An antibody Fv against a Clostridium DUF3006 protein

A lone tryptophan sits near the end of our target, a DUF3006 domain-containing protein from Clostridium, and the starting antibody gathers heavy-chain side chains around it. From there the site runs along a hydrophobic helix face to strands and loops rich in acidic residues.

Here is the target: MFNEKLTYIVDRIEENLVVCENKQGDIINIASEKINGKPKDGDVLVEEENLFYIDDELTKKRRREIEFLMKGMWE

And here is the starting Fv: VH: DVKLQESGGGSVKLGGSLKLSCVVSGFTFSNHLMSWVRQTPEKRLELVAVIDEDGNKKYYPDNVKGRFTISRDNAENTLYLQMSSLKSEDTALYYCARPFHLSLAYKYWGQGTSVTVSS VL: DIQLTQSPASLAVSLGQRATISCRASQSVLYNGYNYLHWYQHKPGQPPKLLIKYASELASGVPARFSGSGSGTDFTLNIHPVEEEDTATYYCQHTYSLPWTFGGGTKLEIK

The two are predicted to dock like this:
Amino acid sequence: MFNEKLTYIVDRIEENLVVCENKQGDIINIASEKINGKPKDGDVLVEEENLFYIDDELTKKRRREIEFLMKGMWE
Amino acid sequence: DVKLQESGGGSVKLGGSLKLSCVVSGFTFSNHLMSWVRQTPEKRLELVAVIDEDGNKKYYPDNVKGRFTISRDNAENTLYLQMSSLKSEDTALYYCARPFHLSLAYKYWGQGTSVTVSS
Amino acid sequence: DIQLTQSPASLAVSLGQRATISCRASQSVLYNGYNYLHWYQHKPGQPPKLLIKYASELASGVPARFSGSGSGTDFTLNIHPVEEEDTATYYCQHTYSLPWTFGGGTKLEIK
Repeated sequence: MFNEKLTYIVDRIEENLVVCENKQGDIINIASEKINGKPKDGDVLVEEENLFYIDDELTKKRRREIEFLMKGMWE
Repeated sequence: DVKLQESGGGSVKLGGSLKLSCVVSGFTFSNHLMSWVRQTPEKRLELVAVIDEDGNKKYYPDNVKGRFTISRDNAENTLYLQMSSLKSEDTALYYCARPFHLSLAYKYWGQGTSVTVSS
Repeated sequence: DIQLTQSPASLAVSLGQRATISCRASQSVLYNGYNYLHWYQHKPGQPPKLLIKYASELASGVPARFSGSGSGTDFTLNIHPVEEEDTATYYCQHTYSLPWTFGGGTKLEIK
């Protein structure tokens, strides 16, 4: 059985909400109290049992995907 | 709330220079790619430049490369566009825009600042 | 560079009917299961407004009468039913690779 985790990318931090984009491109608002740690814009969050965790490895992976889409074009 | 405010537009003669600014708030500026997009008098939308989060990587389309420089001051939450050797085709409304992290679509735009290049 | 060709350049649609706008890319914008093709509405005096991302995903706050479809190179924006406030120019845009480019625009008028 696969453990497929839902992931979200932080768009911005508001007062009591973290505004995120999911992999489908939807905007999702997550209550700050449900997040373990202090997220930053661009962090990847992983949902487990209705709580959200900052995943540093997925955050780095996402940055590499952006570099691929832009590779060879930066100057 | 996310806010982008451009300034620095105006009238300038062929071959002249102009520096645009965009002050931002409502998000952690240093964690986002930023872009300049322009609308020509013919109502075409064109990418002008892209800059990465720390300002080290920049992209310019061929028609502005060598004439325009995008830069950012993350401490002042300000994006810049230095324009030089201006041509009549650079006449446009210039927008500061912030793409989404995944799709790179532009959700957030400023109101634009107008640049007119005349002989 | 990827060119986006929109058609028609303009159209007039009766209130309550369907508007259909086409965007054709010169090469595929599909990467890793996602079409990096987006739609914007642009009214004079306002910045462009994101309507659709990833070809078919409605942006936050956009009415359900807007819809997008297509994959790879051929994409469609539908507006049904058309309302008076939909008078605007509509642009497709890709973010598949730099330079990110826009289509030439489609001007919609309500008759």

Every structure and outcome we discuss is computed, and none is measured. Binder residues carry HC or LC for the heavy or light chain, and unprefixed residues belong to the target. Numbering is sequential along each chain.

Step 1. The predicted binding call for LC Thr95Ser is no change. Neither side chain makes a steady target contact from this CDR-L3 position, so the missing methyl group probably matters little. The starting design remains the running best.

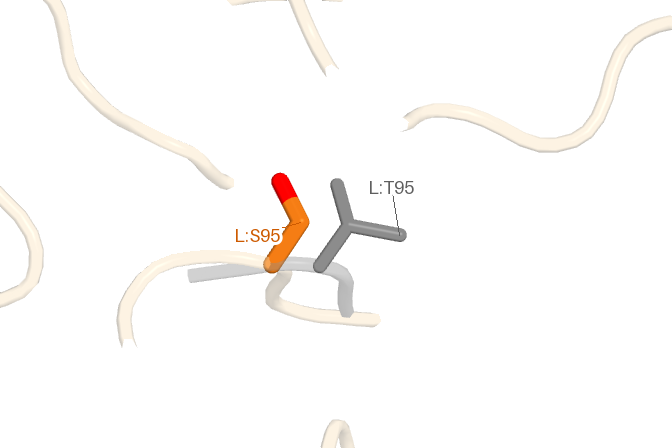
LC Thr95Ser has no target residue near enough to draw; close-ups show old side chains in gray, new ones in orange and target residues in blue. Only one of the repeated predictions is pictured each time, with dashes for its possible hydrogen bonds; only those that persist from model to model count as bonds in the text.

Step 2. Should the binder carry HC Thr28Ser, its predicted affinity holds steady. This CDR-H1 residue rests against Asp41 and hydrogen-bonds to it through the backbone. Serine does both jobs, but with no advantage we keep threonine.

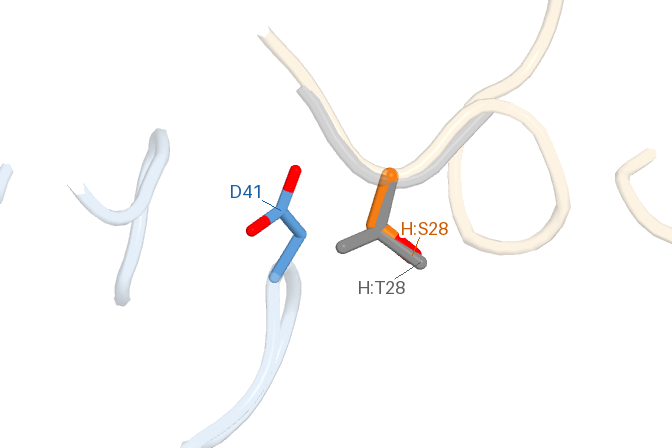
HC Thr28Ser is shown with target Asp41.

Step 3. HC Asn31His/Lys58His/Phe100His likely makes the binder neither tighter nor looser than the running best. HC His31 adds contact with Lys40, and HC His100 trades packing against Ile27 for a hydrogen bond to Glu21. HC His58 still touches Glu75 but loses the backbone hydrogen bond. These changes may cancel, and none is kept.

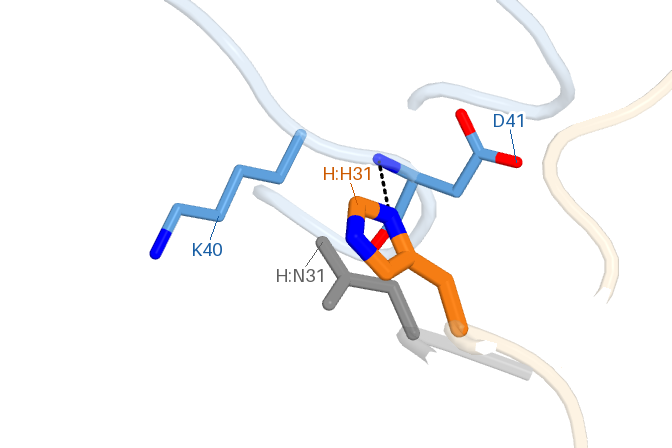
HC Asn31His is shown with target Lys40 and Asp41.

Step 4. The HC His101Leu variant is predicted to bind worse. The CDR-H3 histidine lies against Ile9 and Gly42, with its backbone bonded to Arg62. The variant cannot be placed reliably, but we can infer that a spot bordered by Asp11 and Asp41 suits a polar ring better than a branched hydrocarbon.

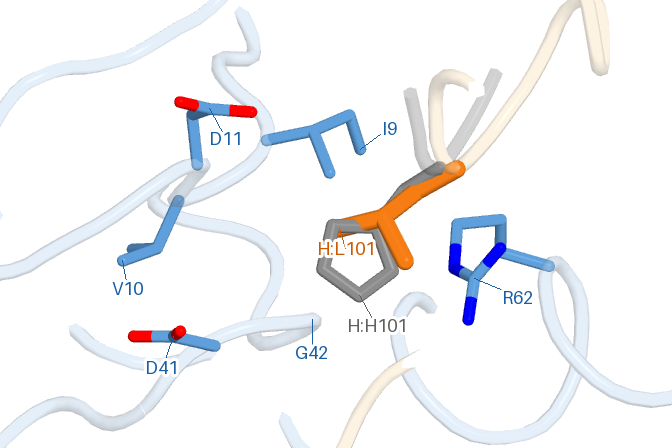
HC His101Leu is shown with target Ile9, Asp11, Asp41, Gly42 and Arg62.

Step 5. For HC Asp52Trp, the computed call is no change. The CDR-H2 aspartate touches Trp74, whereas the new indole lies against Glu67 and Met70. Meanwhile HC Lys57 loses its salt bridge to Glu67, which may offset the new packing. We keep aspartate.

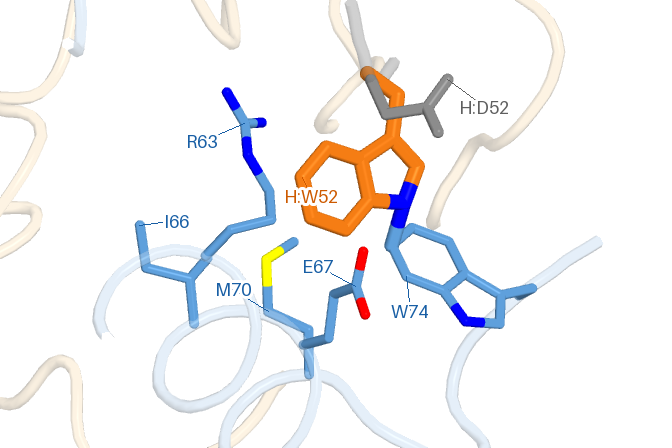
HC Asp52Trp is shown with target Glu67, Met70, Trp74 and their neighbours.

Step 6. With HC Thr28Gly/His101Arg/Leu104Gly, affinity is expected to fall. The original residues touch Asp41, the Ile9 patch, and the helix at Ile66 and Leu69, respectively. Glycine cannot replace a leucine's hydrophobic packing, but with three substitutions and no dependable model of the complex, we cannot assign blame.

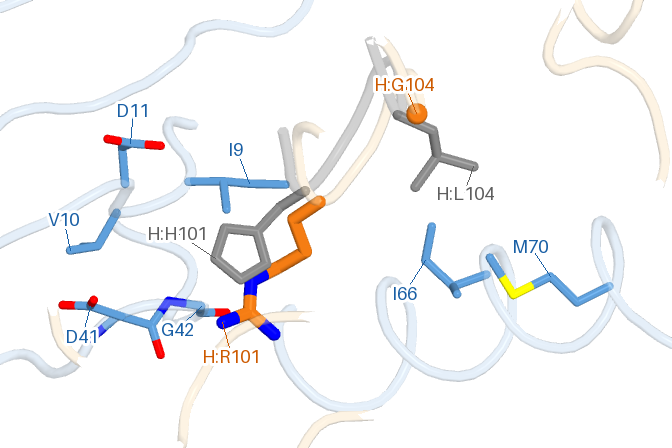
HC His101Arg/Leu104Gly is overlaid on the earlier design's pose, near target Ile9, Asp41, Ile66 and Met70.

Step 7. HC His32Glu/Arg98Lys with LC Glu57Leu likely makes a far looser binder. In the running best, HC His32 hydrogen-bonds to Asp41 and the Asp11 backbone, HC Arg98 forms a salt bridge with Asp11, and LC Glu57 touches Gln24. The new geometry is uncertain. A glutamate facing two aspartates would plausibly be repelled, though that substitution is not tested alone.

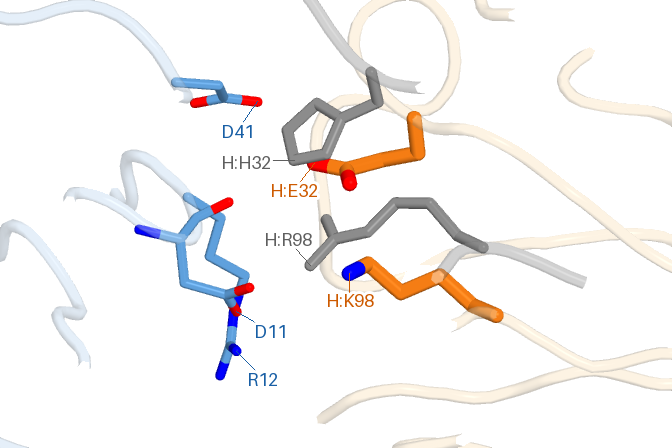
HC His32Glu/Arg98Lys is shown with target Asp11, Arg12 and Asp41.

Step 8. The variant combining HC His32Ser/Lys58Met and LC Tyr34Lys is predicted to bind worse. It alters the histidine between Asp11 and Asp41, a backbone partner of Glu75, and a tyrosine bonded to the Lys23 backbone. No trustworthy pose emerges. Serine may be too short to stand in for histidine, and the new lysine may repel Lys23.

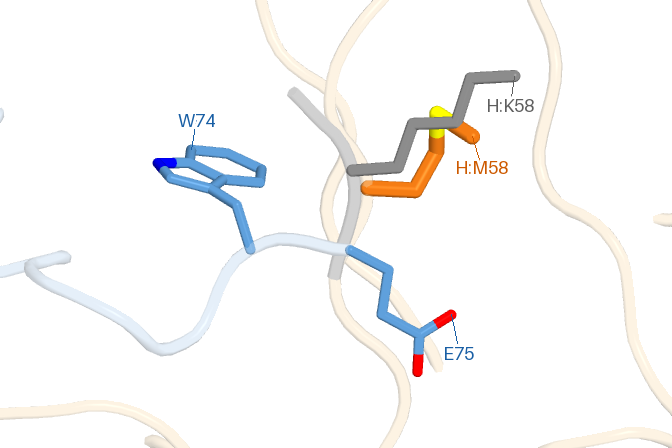
HC Lys58Met is shown with target Trp74 and Glu75.

Step 9. The modelled call for HC Asn31Gly/Arg98Thr/Phe100Met is a loss. At stake are a hydrogen bond to the Asp41 backbone, the Asp11 salt bridge, and packing against Glu21 and Ile27. The new contacts are unresolved, but neutral threonine cannot form a salt bridge, which is one possible cause.

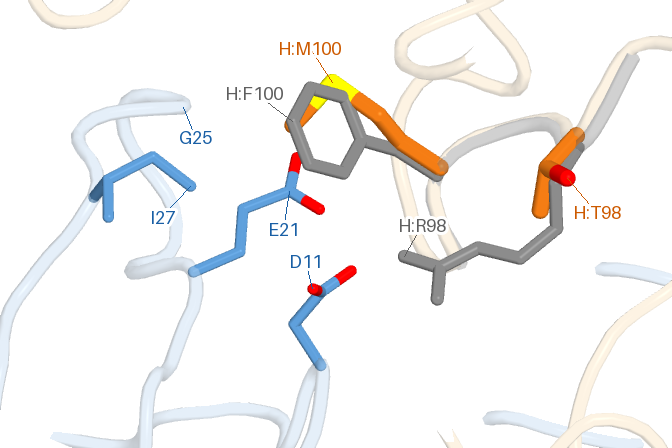
HC Arg98Thr/Phe100Met is overlaid on the earlier design's pose, with target Asp11, Glu21, Gly25 and Ile27.

Step 10. Should the binder carry LC Asn32Gln, its computed affinity stays about level. Both amides only graze Glu65 from CDR-L1, so the extra length seems to buy nothing, and we leave it behind.

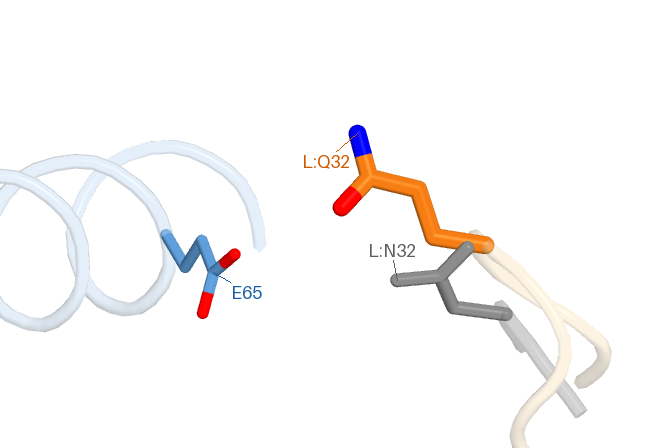
LC Asn32Gln is shown with target Glu65.

Step 11. HC Thr28Ile likely makes the binder looser than the running best. Threonine and serine both fit against Asp41, while isoleucine gives no reliable pose. The hydrogen bond here comes from the backbone, so the inference is that a larger, nonpolar side chain sits poorly beside the carboxylate.

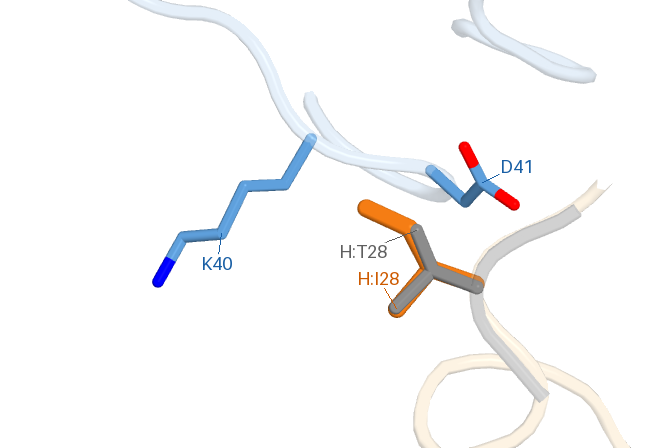
HC Thr28Ile is shown with target Lys40 and Asp41.

Step 12. The HC Asn31Tyr/Phe100Arg/Leu104Met variant is expected to bind worse. It changes residues that meet Asp41, Glu21 and Ile27, and the helix. Arginine near Glu21 looks attractive on charge alone, but the longer side chains may be hard to accommodate. Without a settled structure, the cause stays open.

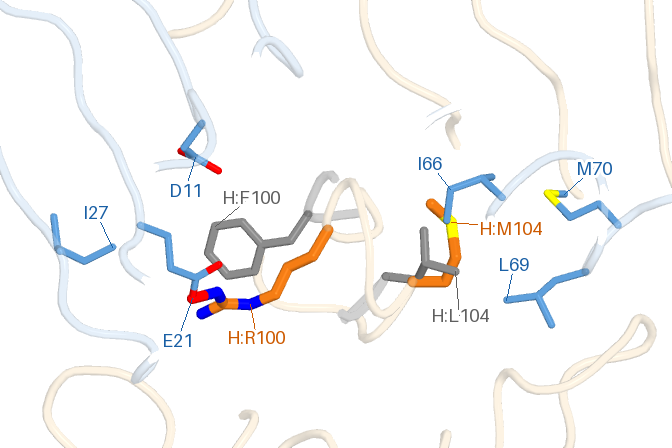
HC Phe100Arg/Leu104Met is shown with target Glu21, Ile27, Ile66, Leu69 and their neighbours.

Step 13. The predicted call for LC Ser97Asp is no change. Either residue merely brushes Leu69, and the added charge finds no partner. Serine stays.

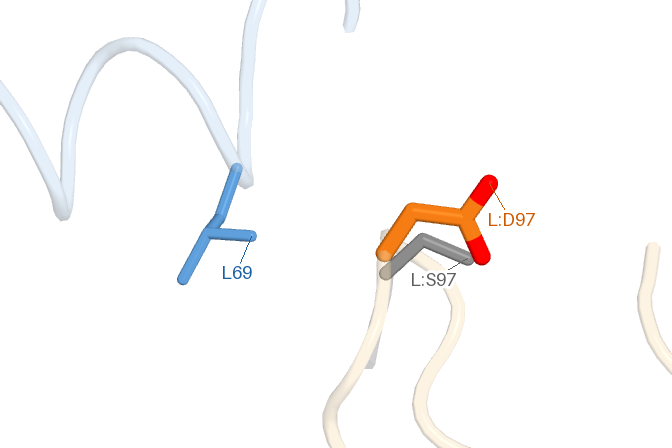
LC Ser97Asp is shown with target Leu69.

Step 14. Give the binder LC Tyr31Ile, and its modelled affinity holds steady. Tyrosine leans on Phe68 and Leu69, while isoleucine scarcely reaches Leu69. The contacts do not explain why losing that packing costs so little. We retain tyrosine.

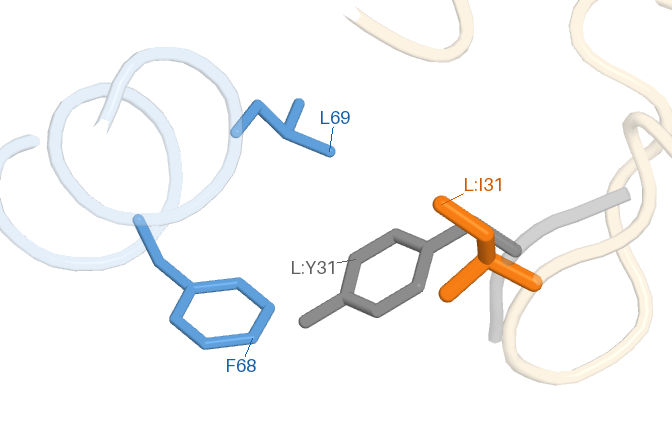
LC Tyr31Ile is shown with target Phe68 and Leu69.

Step 15. LC Tyr54Trp likely leaves the binder neither tighter nor looser. Both aromatic side chains lie against Gln24 from CDR-L2, and the larger one picks up no further partner, so it is not adopted.

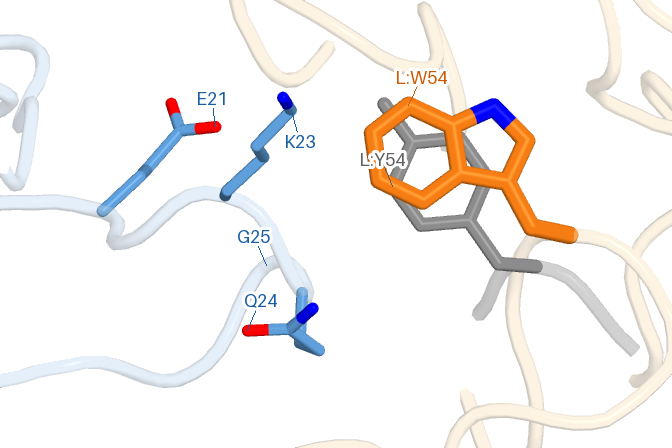
LC Tyr54Trp is shown with target Glu21, Lys23, Gln24 and Gly25.

Step 16. The HC Phe27Ser/Asn31Glu/His32Asn variant is computed to bind worse. HC Phe27 hardly meets the target, though it may support CDR-H1, and the other two residues hydrogen-bond to Asp41. The variant's placement is uncertain; a disturbed loop, lost bonds or added negative charge could each contribute. Our running best is still the starting design.

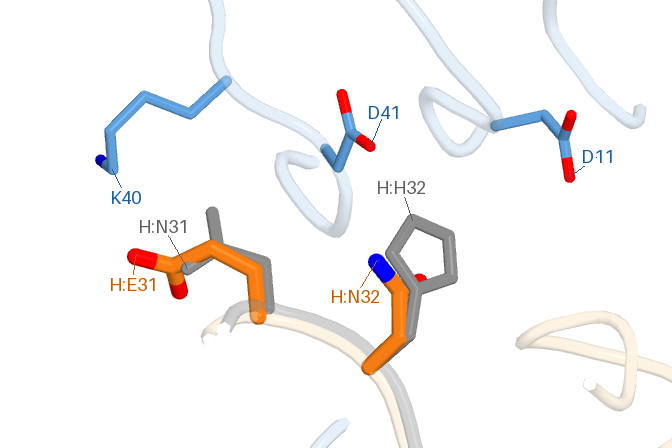
HC Asn31Glu/His32Asn is overlaid on the earlier design's pose, with target Asp11, Lys40 and Asp41.

Step 17. The predicted call for HC Thr28Ser with LC Leu98Gly/Trp100Gln is a large gain. Before, both CDR-L3 side chains press on Met70, and the leucine also on Met73. Now LC Gly98 only skims Leu69, Gly72 and Met73, and LC Gln100 meets Met73. HC Val50 also reaches Met73, and the HC Tyr60 backbone bonds to Glu75, although some polar contacts go, including the Glu67 salt bridge. HC Ser28 keeps its Asp41 contacts and is neutral alone in step 2, which points toward the LC pair without separating them. Less bulk may let the target's tail settle closer. All three substitutions enter the running best.

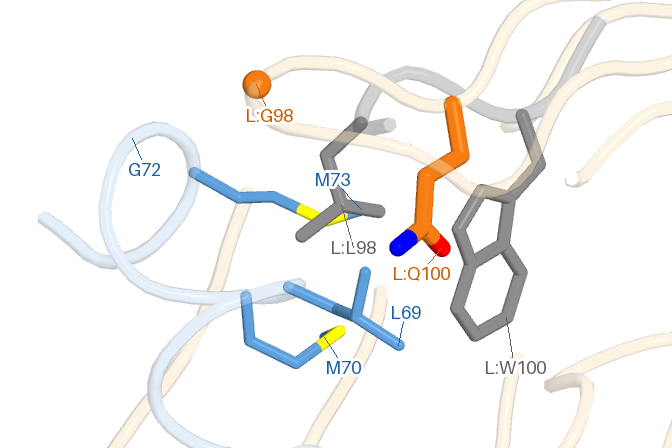
LC Leu98Gly/Trp100Gln is shown with target Leu69, Met70, Gly72 and Met73.

Step 18. Should this binder also carry HC Phe100Ser, its predicted affinity rises sharply. A ring lying against Glu21 and Ile27 gives way to a hydroxyl that hydrogen-bonds to Glu21. HC Leu102 gains packing with Glu21 and recovers a backbone bond to Arg62, while LC Lys53 loses its Glu21 salt bridge. Histidine also bonds to Glu21 in step 3, amid other substitutions and with no net gain, so small size may matter along with polarity. We carry serine forward.

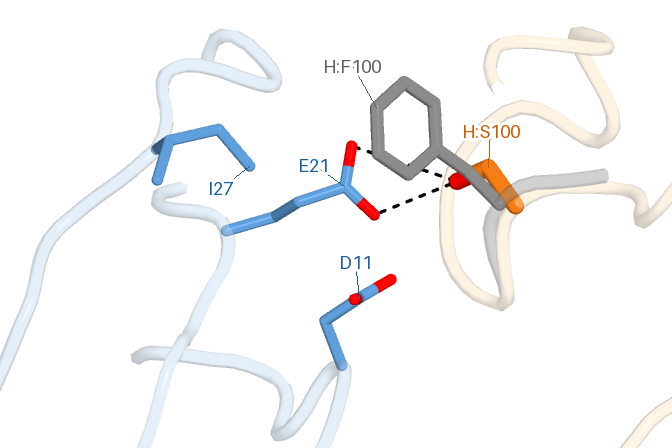
HC Phe100Ser is shown with target Asp11, Glu21 and Ile27.

The overall best combines HC Thr28Ser/Phe100Ser with LC Leu98Gly/Trp100Gln. It is predicted to bind far better than the start, with a confidently modelled interface.

Here is its sequence: VH: DVKLQESGGGSVKLGGSLKLSCVVSGFSFSNHLMSWVRQTPEKRLELVAVIDEDGNKKYYPDNVKGRFTISRDNAENTLYLQMSSLKSEDTALYYCARPSHLSLAYKYWGQGTSVTVSS VL: DIQLTQSPASLAVSLGQRATISCRASQSVLYNGYNYLHWYQHKPGQPPKLLIKYASELASGVPARFSGSGSGTDFTLNIHPVEEEDTATYYCQHTYSGPQTFGGGTKLEIK

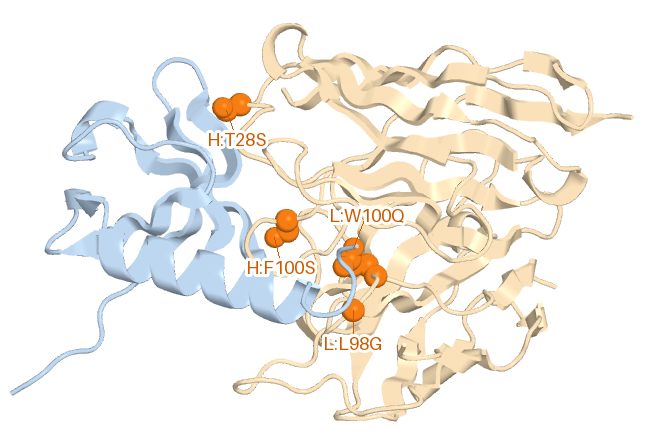
The whole final complex shows the target in pale blue and the binder in pale orange, with side chains that differ from the start as orange spheres.

So what does this target want? At the acidic patch, the predictions favor a small hydroxyl-bearing residue at HC 28, histidines at HC 32 and HC 101 around Asp41, and HC Arg98 paired with Asp11. The evidence for HC His32 and HC Arg98 comes only from combined substitutions. Facing Glu21, they favor a small hydrogen-bond donor, serine, at HC 100.

Along the helix and tail, the favored design keeps HC Leu104 against Ile66, Leu69 and Met70, and HC Leu33, Val50 and Tyr59 around the target's Trp74. It also has a slimmer CDR-L3, where LC Gly98 bonds backbone to backbone with Leu69 and LC Gln100 rests on Met73.

The predictions argue against branched hydrocarbons at HC 28 or HC 101 and, less certainly, against new acidic residues in CDR-H1. Enlarging HC 52 or LC 54 to tryptophan brings no predicted benefit. What they favor is an intact polar network around Asp11 and Asp41, with less bulk facing Glu21 and Met70.